An isoleucine, flanked on its helix by an aspartate and a glutamine, is the landmark of this site on a hydrogenase maturation protease from Pseudomonadota. All the structures and binding effects below are computed, and none comes from a bench experiment.

Target: MSVVVFAVGNPSRGDDALGPLLMAGLEQQARPGVHLVSDFQLQIEHALDLEGHQLALFIDAGTGTPAPFDFREIGPAATRPVSSHALAPEAVLQVYADIQRRPPPAAFVLCVCGEDFRLGEGLSPAAERNLAAARGHLERCLEQADPACWRRYIDSLAASELST

Starting minibinder: SEEEEIRRELYRLLYRAYLLQEDGPAGRKEAKEILEEVLEIARKYGFHEIIDMVYNLMERIRERARDDDDDDDD

That isoleucine is the target's Ile99, which the binder meets with helices 1 and 3. Every substitution is in the binder, and each mutant is built from and compared with the incumbent, the best design so far.

We begin with p.Tyr11Lys, p.Leu14Val and p.Arg64Ala. On helix 1, Tyr11 rests against target Leu48 and Leu14 against target Ile99, while Arg64 on helix 3 has no lasting contact. Predicted binding is much stronger, and this mutant becomes the incumbent. Lys11 still touches Leu48 and adds a salt bridge to target Glu51, Val14 stays on Ile99, and binder Arg8 pairs with target Asp49. Lysine plausibly suits this spot because its hydrocarbon stem can cover a leucine while its tip reaches an acid, though the three substitutions share the credit.

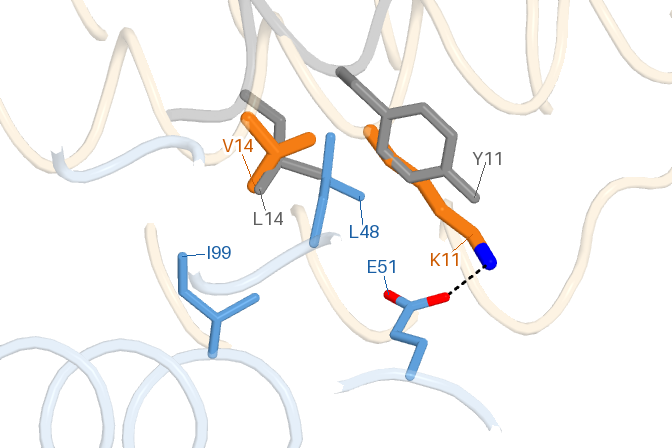
p.Tyr11Lys and p.Leu14Val beside target Leu48, Glu51 and Ile99, with old side chains gray, new ones orange and target residues blue. In every panel, a dashed line is a polar contact in that particular model; the text goes by what most predictions agree on, which may be fewer bonds.

Next come p.Glu22Leu and p.Arg60Val. Glu22 on helix 1 has no steady partner, and Arg60 on helix 3 forms a salt bridge with target Asp98. The pair is predicted to boost binding, so both are kept. Leu22 reaches Val82 in a target loop, Val60 only grazes Asp98, and binder Asn56 settles against target Ile99. The added nonpolar contact may outweigh losing that salt bridge and the one from Arg8.

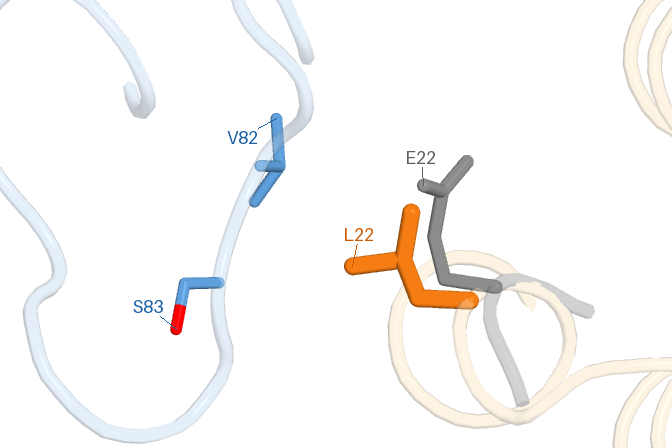
p.Glu22Leu with target Val82 and Ser83.

With p.Val60Ser, the residue grazing target Asp98 becomes small and polar. The mutant is expected to be a weaker binder and is dropped. Ser60 hydrogen-bonds to target Arg101 and the Arg8 salt bridge returns, but binder Asn56 loses its side-on contact with Ile99. Exposed polar contacts compete with water, which may be why they fail to compensate.

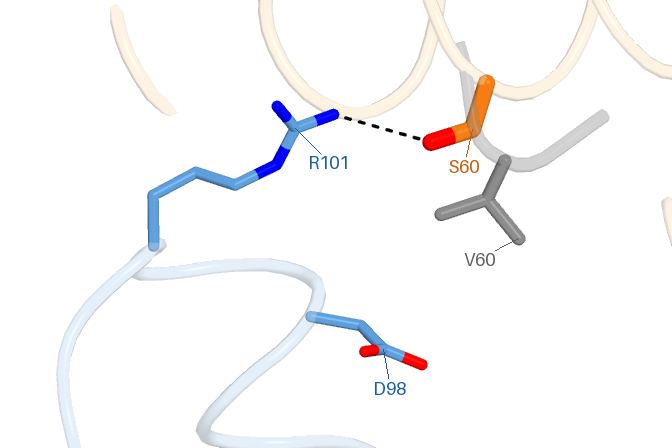
p.Val60Ser with target Asp98 and Arg101.

Now take p.Arg8Tyr with p.Lys11His, both on helix 1. Arg8 brushes target Leu48, and Lys11 lies on it while pairing with target Glu51. Predicted binding is far weaker, so the incumbent stays. Both new rings touch Leu48, but the Glu51 salt bridge is gone. Histidine is shorter and mostly neutral, a likely part of the cost.

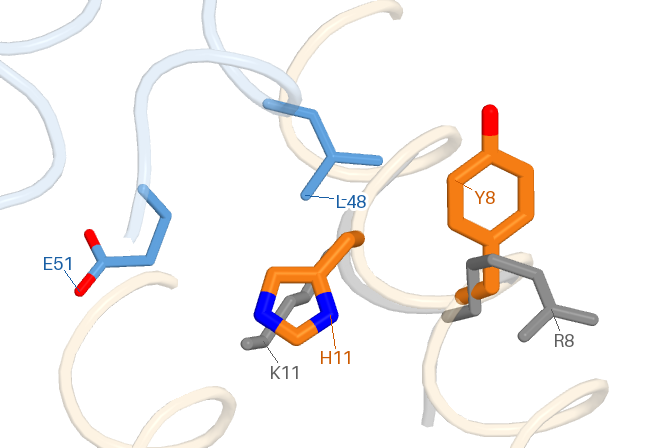
p.Lys11His and p.Arg8Tyr with target Leu48 and Glu51.

The substitution p.Tyr15Ser removes a helix 1 ring that sits among target Ala47, Leu48, Val95 and Ile99 and hydrogen-bonds to target Gln100. This is predicted to diminish binding sharply. Ser15 touches only target Glu45, and binder Lys11 loses both Leu48 and Glu51. Serine presumably leaves the hydrophobic patch uncovered and lets the helix shift.

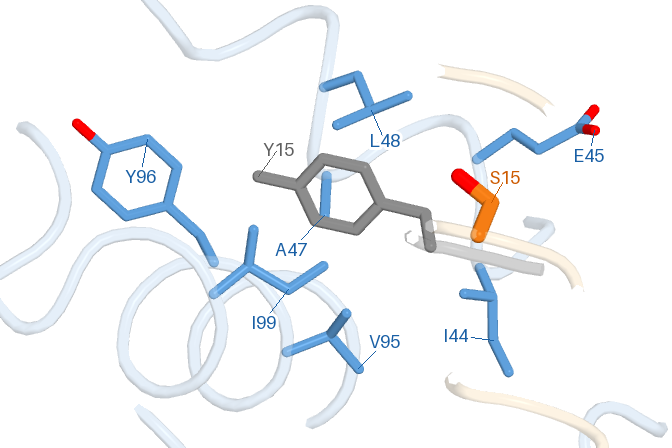
p.Tyr15Ser with target Ile44, Glu45, Ala47, Leu48, Val95 and Ile99.

Back on the incumbent, p.Tyr15Arg swaps the same ring for a long, charged side chain. The result is expected to be a much weaker binder. The model cannot place the complex reliably, so there are no new contacts to interpret, though burying a charge among these nonpolar residues would probably be costly.

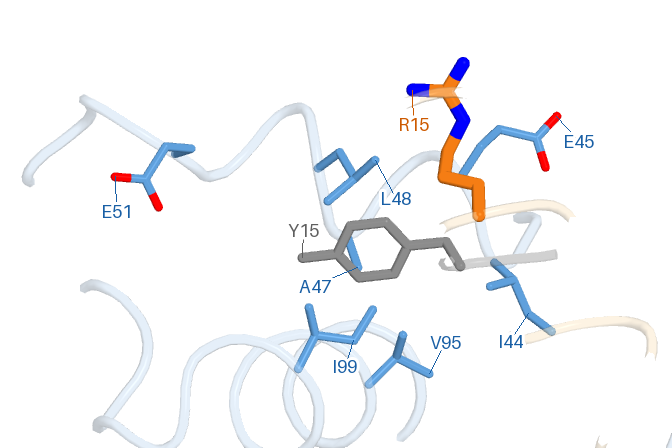
p.Tyr15Arg with target Ile44, Ala47, Leu48, Glu51, Val95 and Ile99.

On helix 3, p.Glu49Ala, p.Asn56Val and p.Glu59Ala come together. Binder Glu49 lies near the like-charged target Glu51, and Glu59 skims target Arg101. Asn56 touches Arg101 and Ile99, hydrogen-bonding to the latter's backbone. Predicted binding is much weaker, and none is kept. The alanines make no steady contact, and Val56 retains only Arg101. Valine's side chain cannot hydrogen-bond, so the lost backbone link is a reasonable suspect, although it is not tested alone.

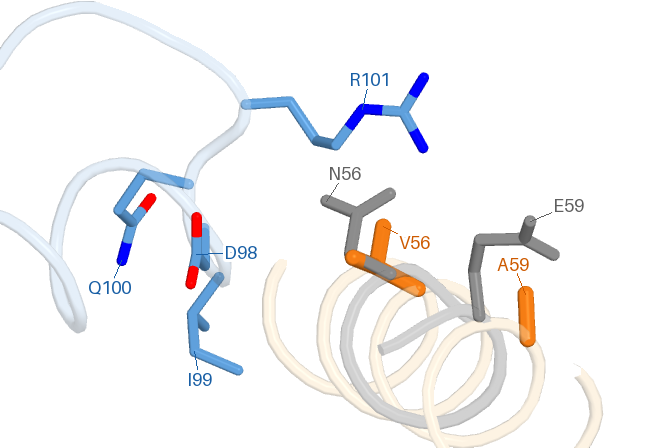
p.Asn56Val and p.Glu59Ala with target Asp98, Ile99, Gln100 and Arg101.

Another mutant combines p.Tyr18Val, p.Leu22Val and p.Asn56Gln. Tyr18, on helix 1, spans target Ile44, Val82, Val95, Asp98 and Ile99, with a hydrogen bond to Asp98. Leu22 touches Val82, and Asn56 holds the Ile99 backbone. The combination is predicted to diminish binding greatly and is discarded. No dependable binding arrangement emerges. Shrinking two hydrophobic side chains while lengthening an amide may disturb too much at once.

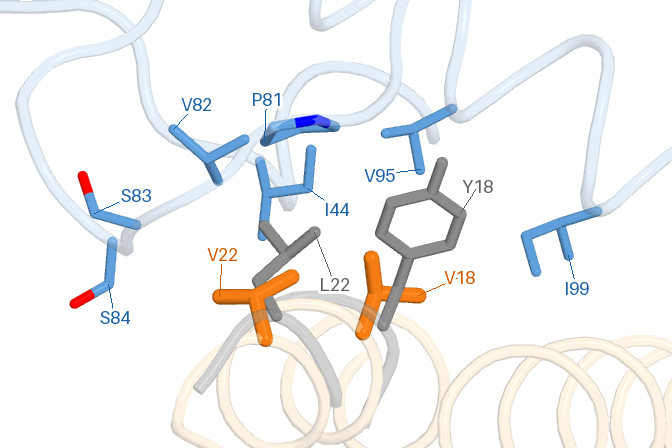
p.Tyr18Val and p.Leu22Val with target Ile44, Pro81, Val82, Val95 and Ile99.

Consider p.Tyr18Trp with p.Glu49Arg, which enlarges that broadly contacting ring and reverses the binder's charge near target Glu51. Predicted binding is weaker, leaving the incumbent in place. Arg49 gains a salt bridge to Glu51 and a hydrogen bond to target Gln100. Trp18 keeps the Asp98 hydrogen bond and reaches target Gln94, but leaves Val82 and Ile99. A poorer ring fit could be offsetting the better charge match.

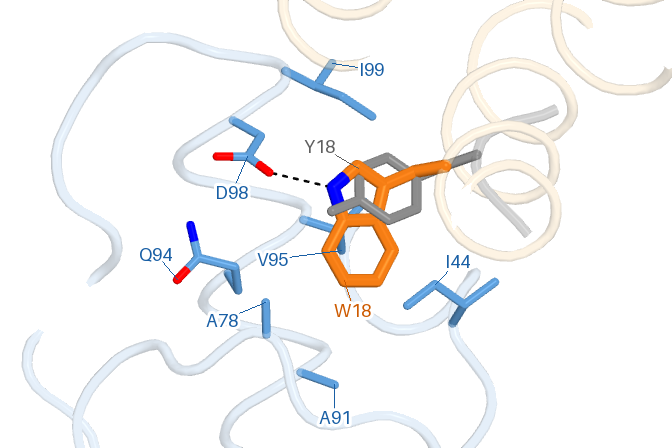
p.Tyr18Trp with target Ile44, Gln94, Val95, Asp98 and Ile99.

In the mutant carrying p.Tyr15Phe, p.Asn56Arg and p.Val60Phe, the replaced residues are the ring bonded to target Gln100, the amide on the Ile99 backbone and the valine skimming Asp98. It is expected to be a far weaker binder and is set aside. Phe15 covers the hydrophobic patch but has no hydroxyl for Gln100. Arg56 bonds to Gln100 and the Ile99 backbone, and Phe60 leans on Asp98. Meanwhile, binder Lys11 loses its salt bridge and Val14 leaves Ile99. Either the missing hydroxyl or extra bulk on helix 3 could be responsible.

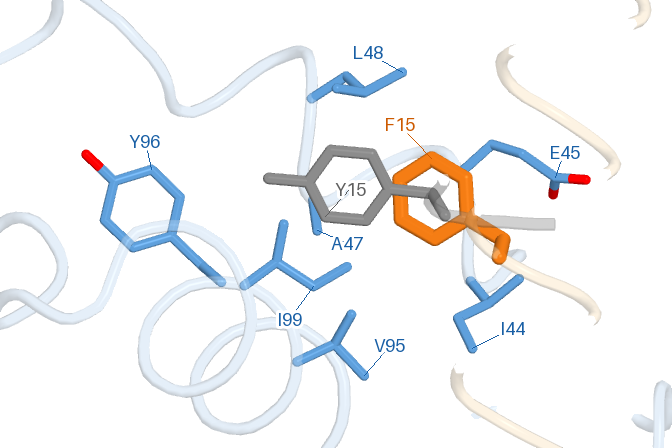
p.Tyr15Phe with target Ile44, Glu45, Ala47, Leu48, Val95 and Ile99.

On its own, p.Lys11Arg changes the base that lies on target Leu48 and pairs with Glu51. It is predicted to diminish binding, so lysine stays. Arg11 keeps both interactions, and the contacts do not explain the difference. Evidently a positive charge is not the whole story.

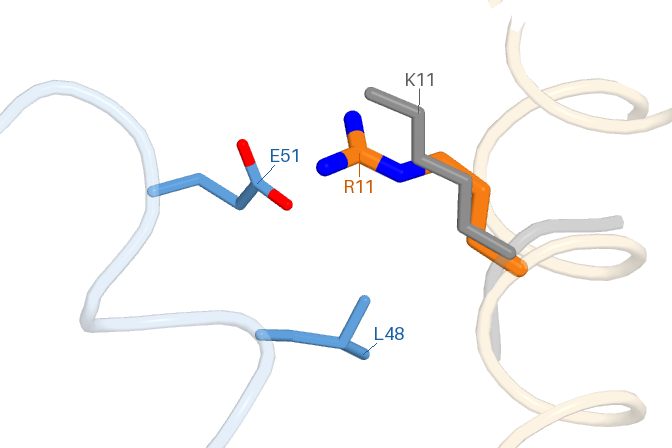
p.Lys11Arg with target Leu48 and Glu51.

Then there are p.Lys11Asp, p.Arg12Met and p.Met53Ile. Lys11 has its Leu48 and Glu51 contacts, neighboring Arg12 brushes target Glu45 and Leu48, and Met53 on helix 3 touches target Ile99. Predicted binding is far weaker, and the mutant is dropped. Met12 meets Glu45 and Ile53 stays on Ile99, but Asp11 keeps only Leu48, and binder Tyr15 loses its bond to target Gln100. Putting an acid near Glu51 probably contributes.

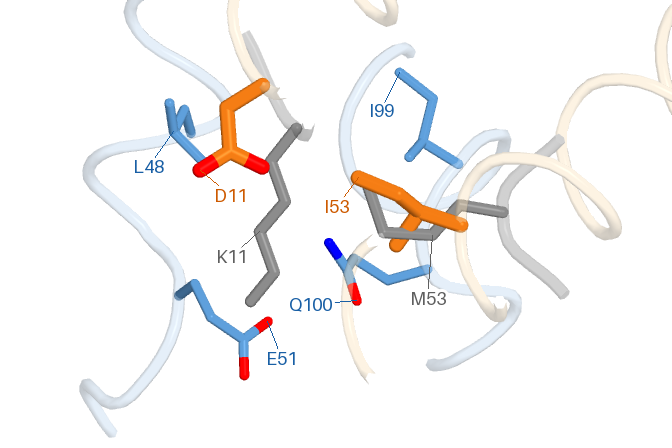
p.Met53Ile and p.Lys11Asp with target Leu48, Glu51, Ile99 and Gln100.

With p.Leu19Gly, helix 1 gives up a side chain resting on target Ile44 and Ser84. This mutant is expected to be a stronger binder and becomes the incumbent. Gly19 hardly touches either residue, yet binder Arg8 now lies on target Leu48 and pairs with Asp49, and Tyr18 reaches target Pro81. Glycine usually destabilizes a helix, but removing bulk here may let this one seat better.

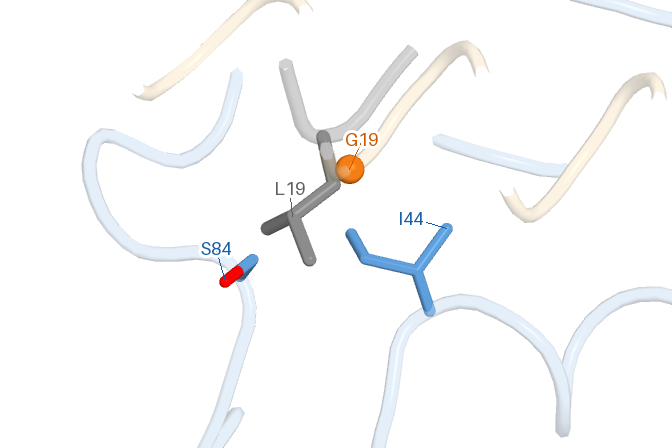
p.Leu19Gly with target Ile44 and Ser84.

The pair p.Lys44Ala and p.Tyr55Asn alters binder helices 2 and 3, at positions with no steady target contact. Predicted binding is essentially unchanged, and neither is adopted. The new residues also stay clear of the target, which fits the outcome, although binder Leu57 slips off target Ile99.

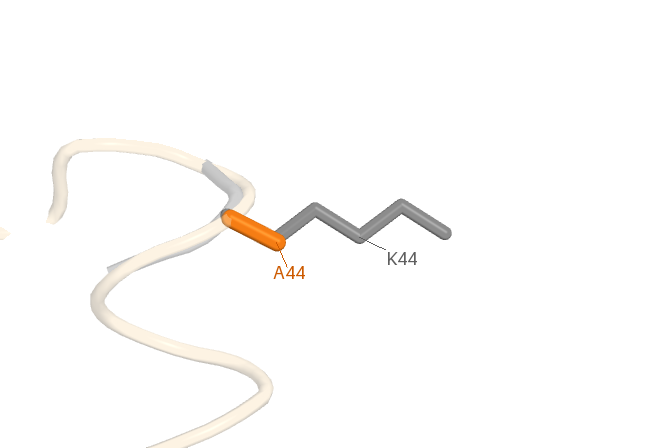
p.Lys44Ala, with no target residue near enough to draw.

The substitution p.Tyr15Arg returns, now in the Gly19 incumbent, where Tyr15 touches target Glu45, Ala47, Leu48, Val95 and Ile99 and bonds to Gln100. Again predicted binding is much weaker. Arg15 lies along target Ile44, Glu45 and Leu48, abandoning Val95, Ile99 and Gln100, and binder Arg8 loses its contacts. Arginine seems unable to stand in for the ring.

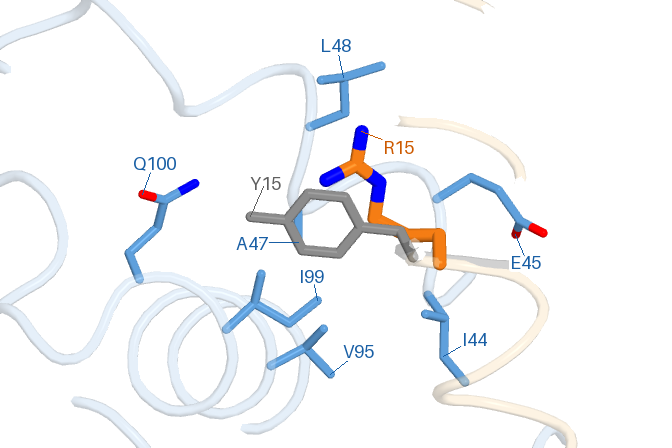
p.Tyr15Arg with target Ile44, Glu45, Ala47, Leu48, Val95, Ile99 and Gln100.

Both interface tyrosines change in p.Tyr15Met, p.Tyr18Trp and p.Met53Gln. Tyr15 bonds to target Gln100, Tyr18 bonds to target Asp98, and all three old residues touch Ile99. The set is predicted to diminish binding severely and is not kept. Met15 and Gln53 still reach Ile99, but Met15 loses target Ala47 and Val95, Trp18 leaves Ile99, and both hydrogen bonds vanish. Hydrophobicity alone apparently does not replace the tyrosines' shape and hydroxyls.

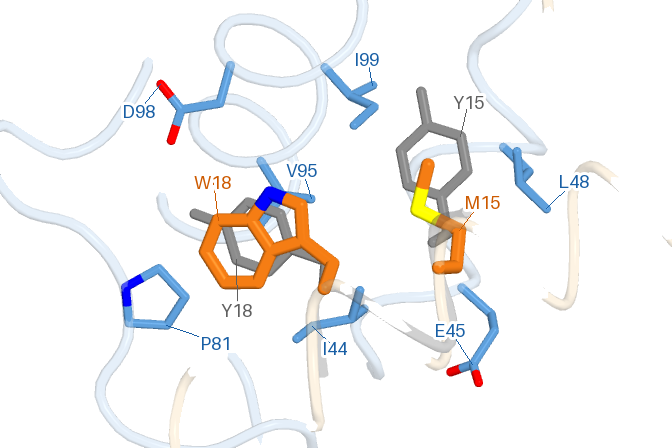
p.Tyr18Trp and p.Tyr15Met with target Ile44, Glu45, Leu48, Pro81, Val95, Asp98 and Ile99.

Another combination is p.Lys11Glu, p.Tyr18Trp and p.Leu57Ala. Lys11 pairs with target Glu51, while Tyr18 and helix 3's Leu57 both touch target Ile99. This is expected to be a weaker binder, so the incumbent holds. Glu11 keeps Leu48 without the salt bridge, and Ala57 scarcely reaches Ile99. Trp18 preserves the tyrosine's contacts and adds target Arg80, so the charge reversal and the shortened leucine are the likelier causes.

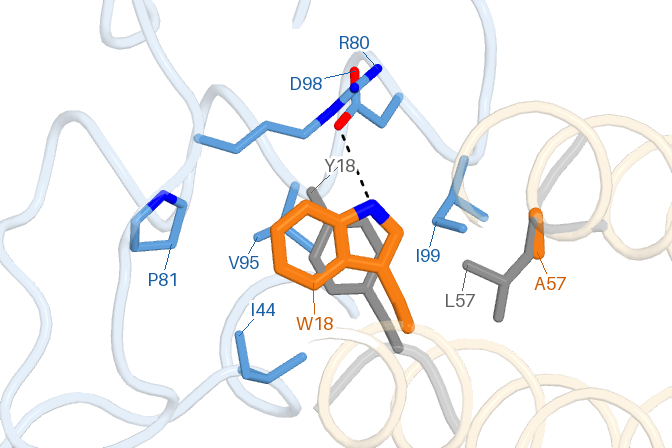
p.Tyr18Trp and p.Leu57Ala with target Ile44, Arg80, Pro81, Val95, Asp98 and Ile99.

The best design overall carries p.Tyr11Lys, p.Leu14Val, p.Leu19Gly, p.Glu22Leu, p.Arg60Val and p.Arg64Ala. Its interface is modelled with confidence, and its predicted binding is much stronger than the starting design's.

Final minibinder: SEEEEIRRELKRLVYRAYGLQLDGPAGRKEAKEILEEVLEIARKYGFHEIIDMVYNLMEVIREAARDDDDDDDD

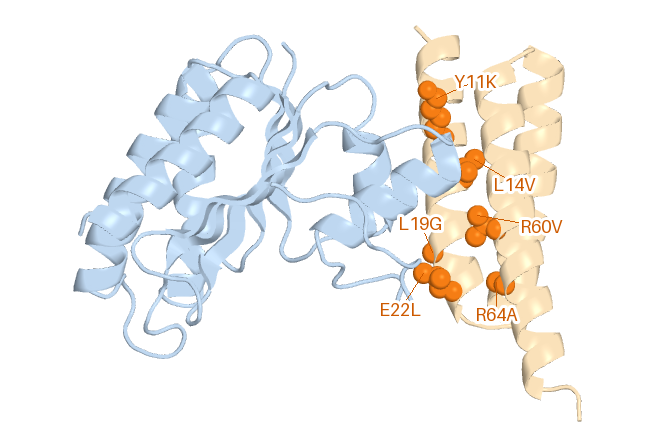
The final complex, with the target pale blue, the binder pale orange and side chains that differ from the start as orange spheres.

So what does this target want? The predictions favor surrounding its Ile99 with the binder's nonpolar Val14, Met53 and Leu57 and two tyrosines. Tyr15 has the clearest support, covering target Ala47, Leu48 and Val95 while bonding to Gln100. Tyr18, bonded to target Asp98, and Asn56, bonded to the Ile99 backbone, also look worth keeping, though they were only changed alongside other positions.

Around that core, the predictions favor Lys11 lying across target Leu48 to Glu51, with Arg8 reaching target Asp49. They also favor glycine over leucine at binder position 19, leucine at 22 against the target loop around Pro81, and valine over serine at 60. They argue against a small or charged residue at 15 and against trading Lys11 for an acid or even arginine. Tryptophan at 18 never appears in an improved mutant, and new polar contacts do not reliably pay for disturbing the hydrophobic core.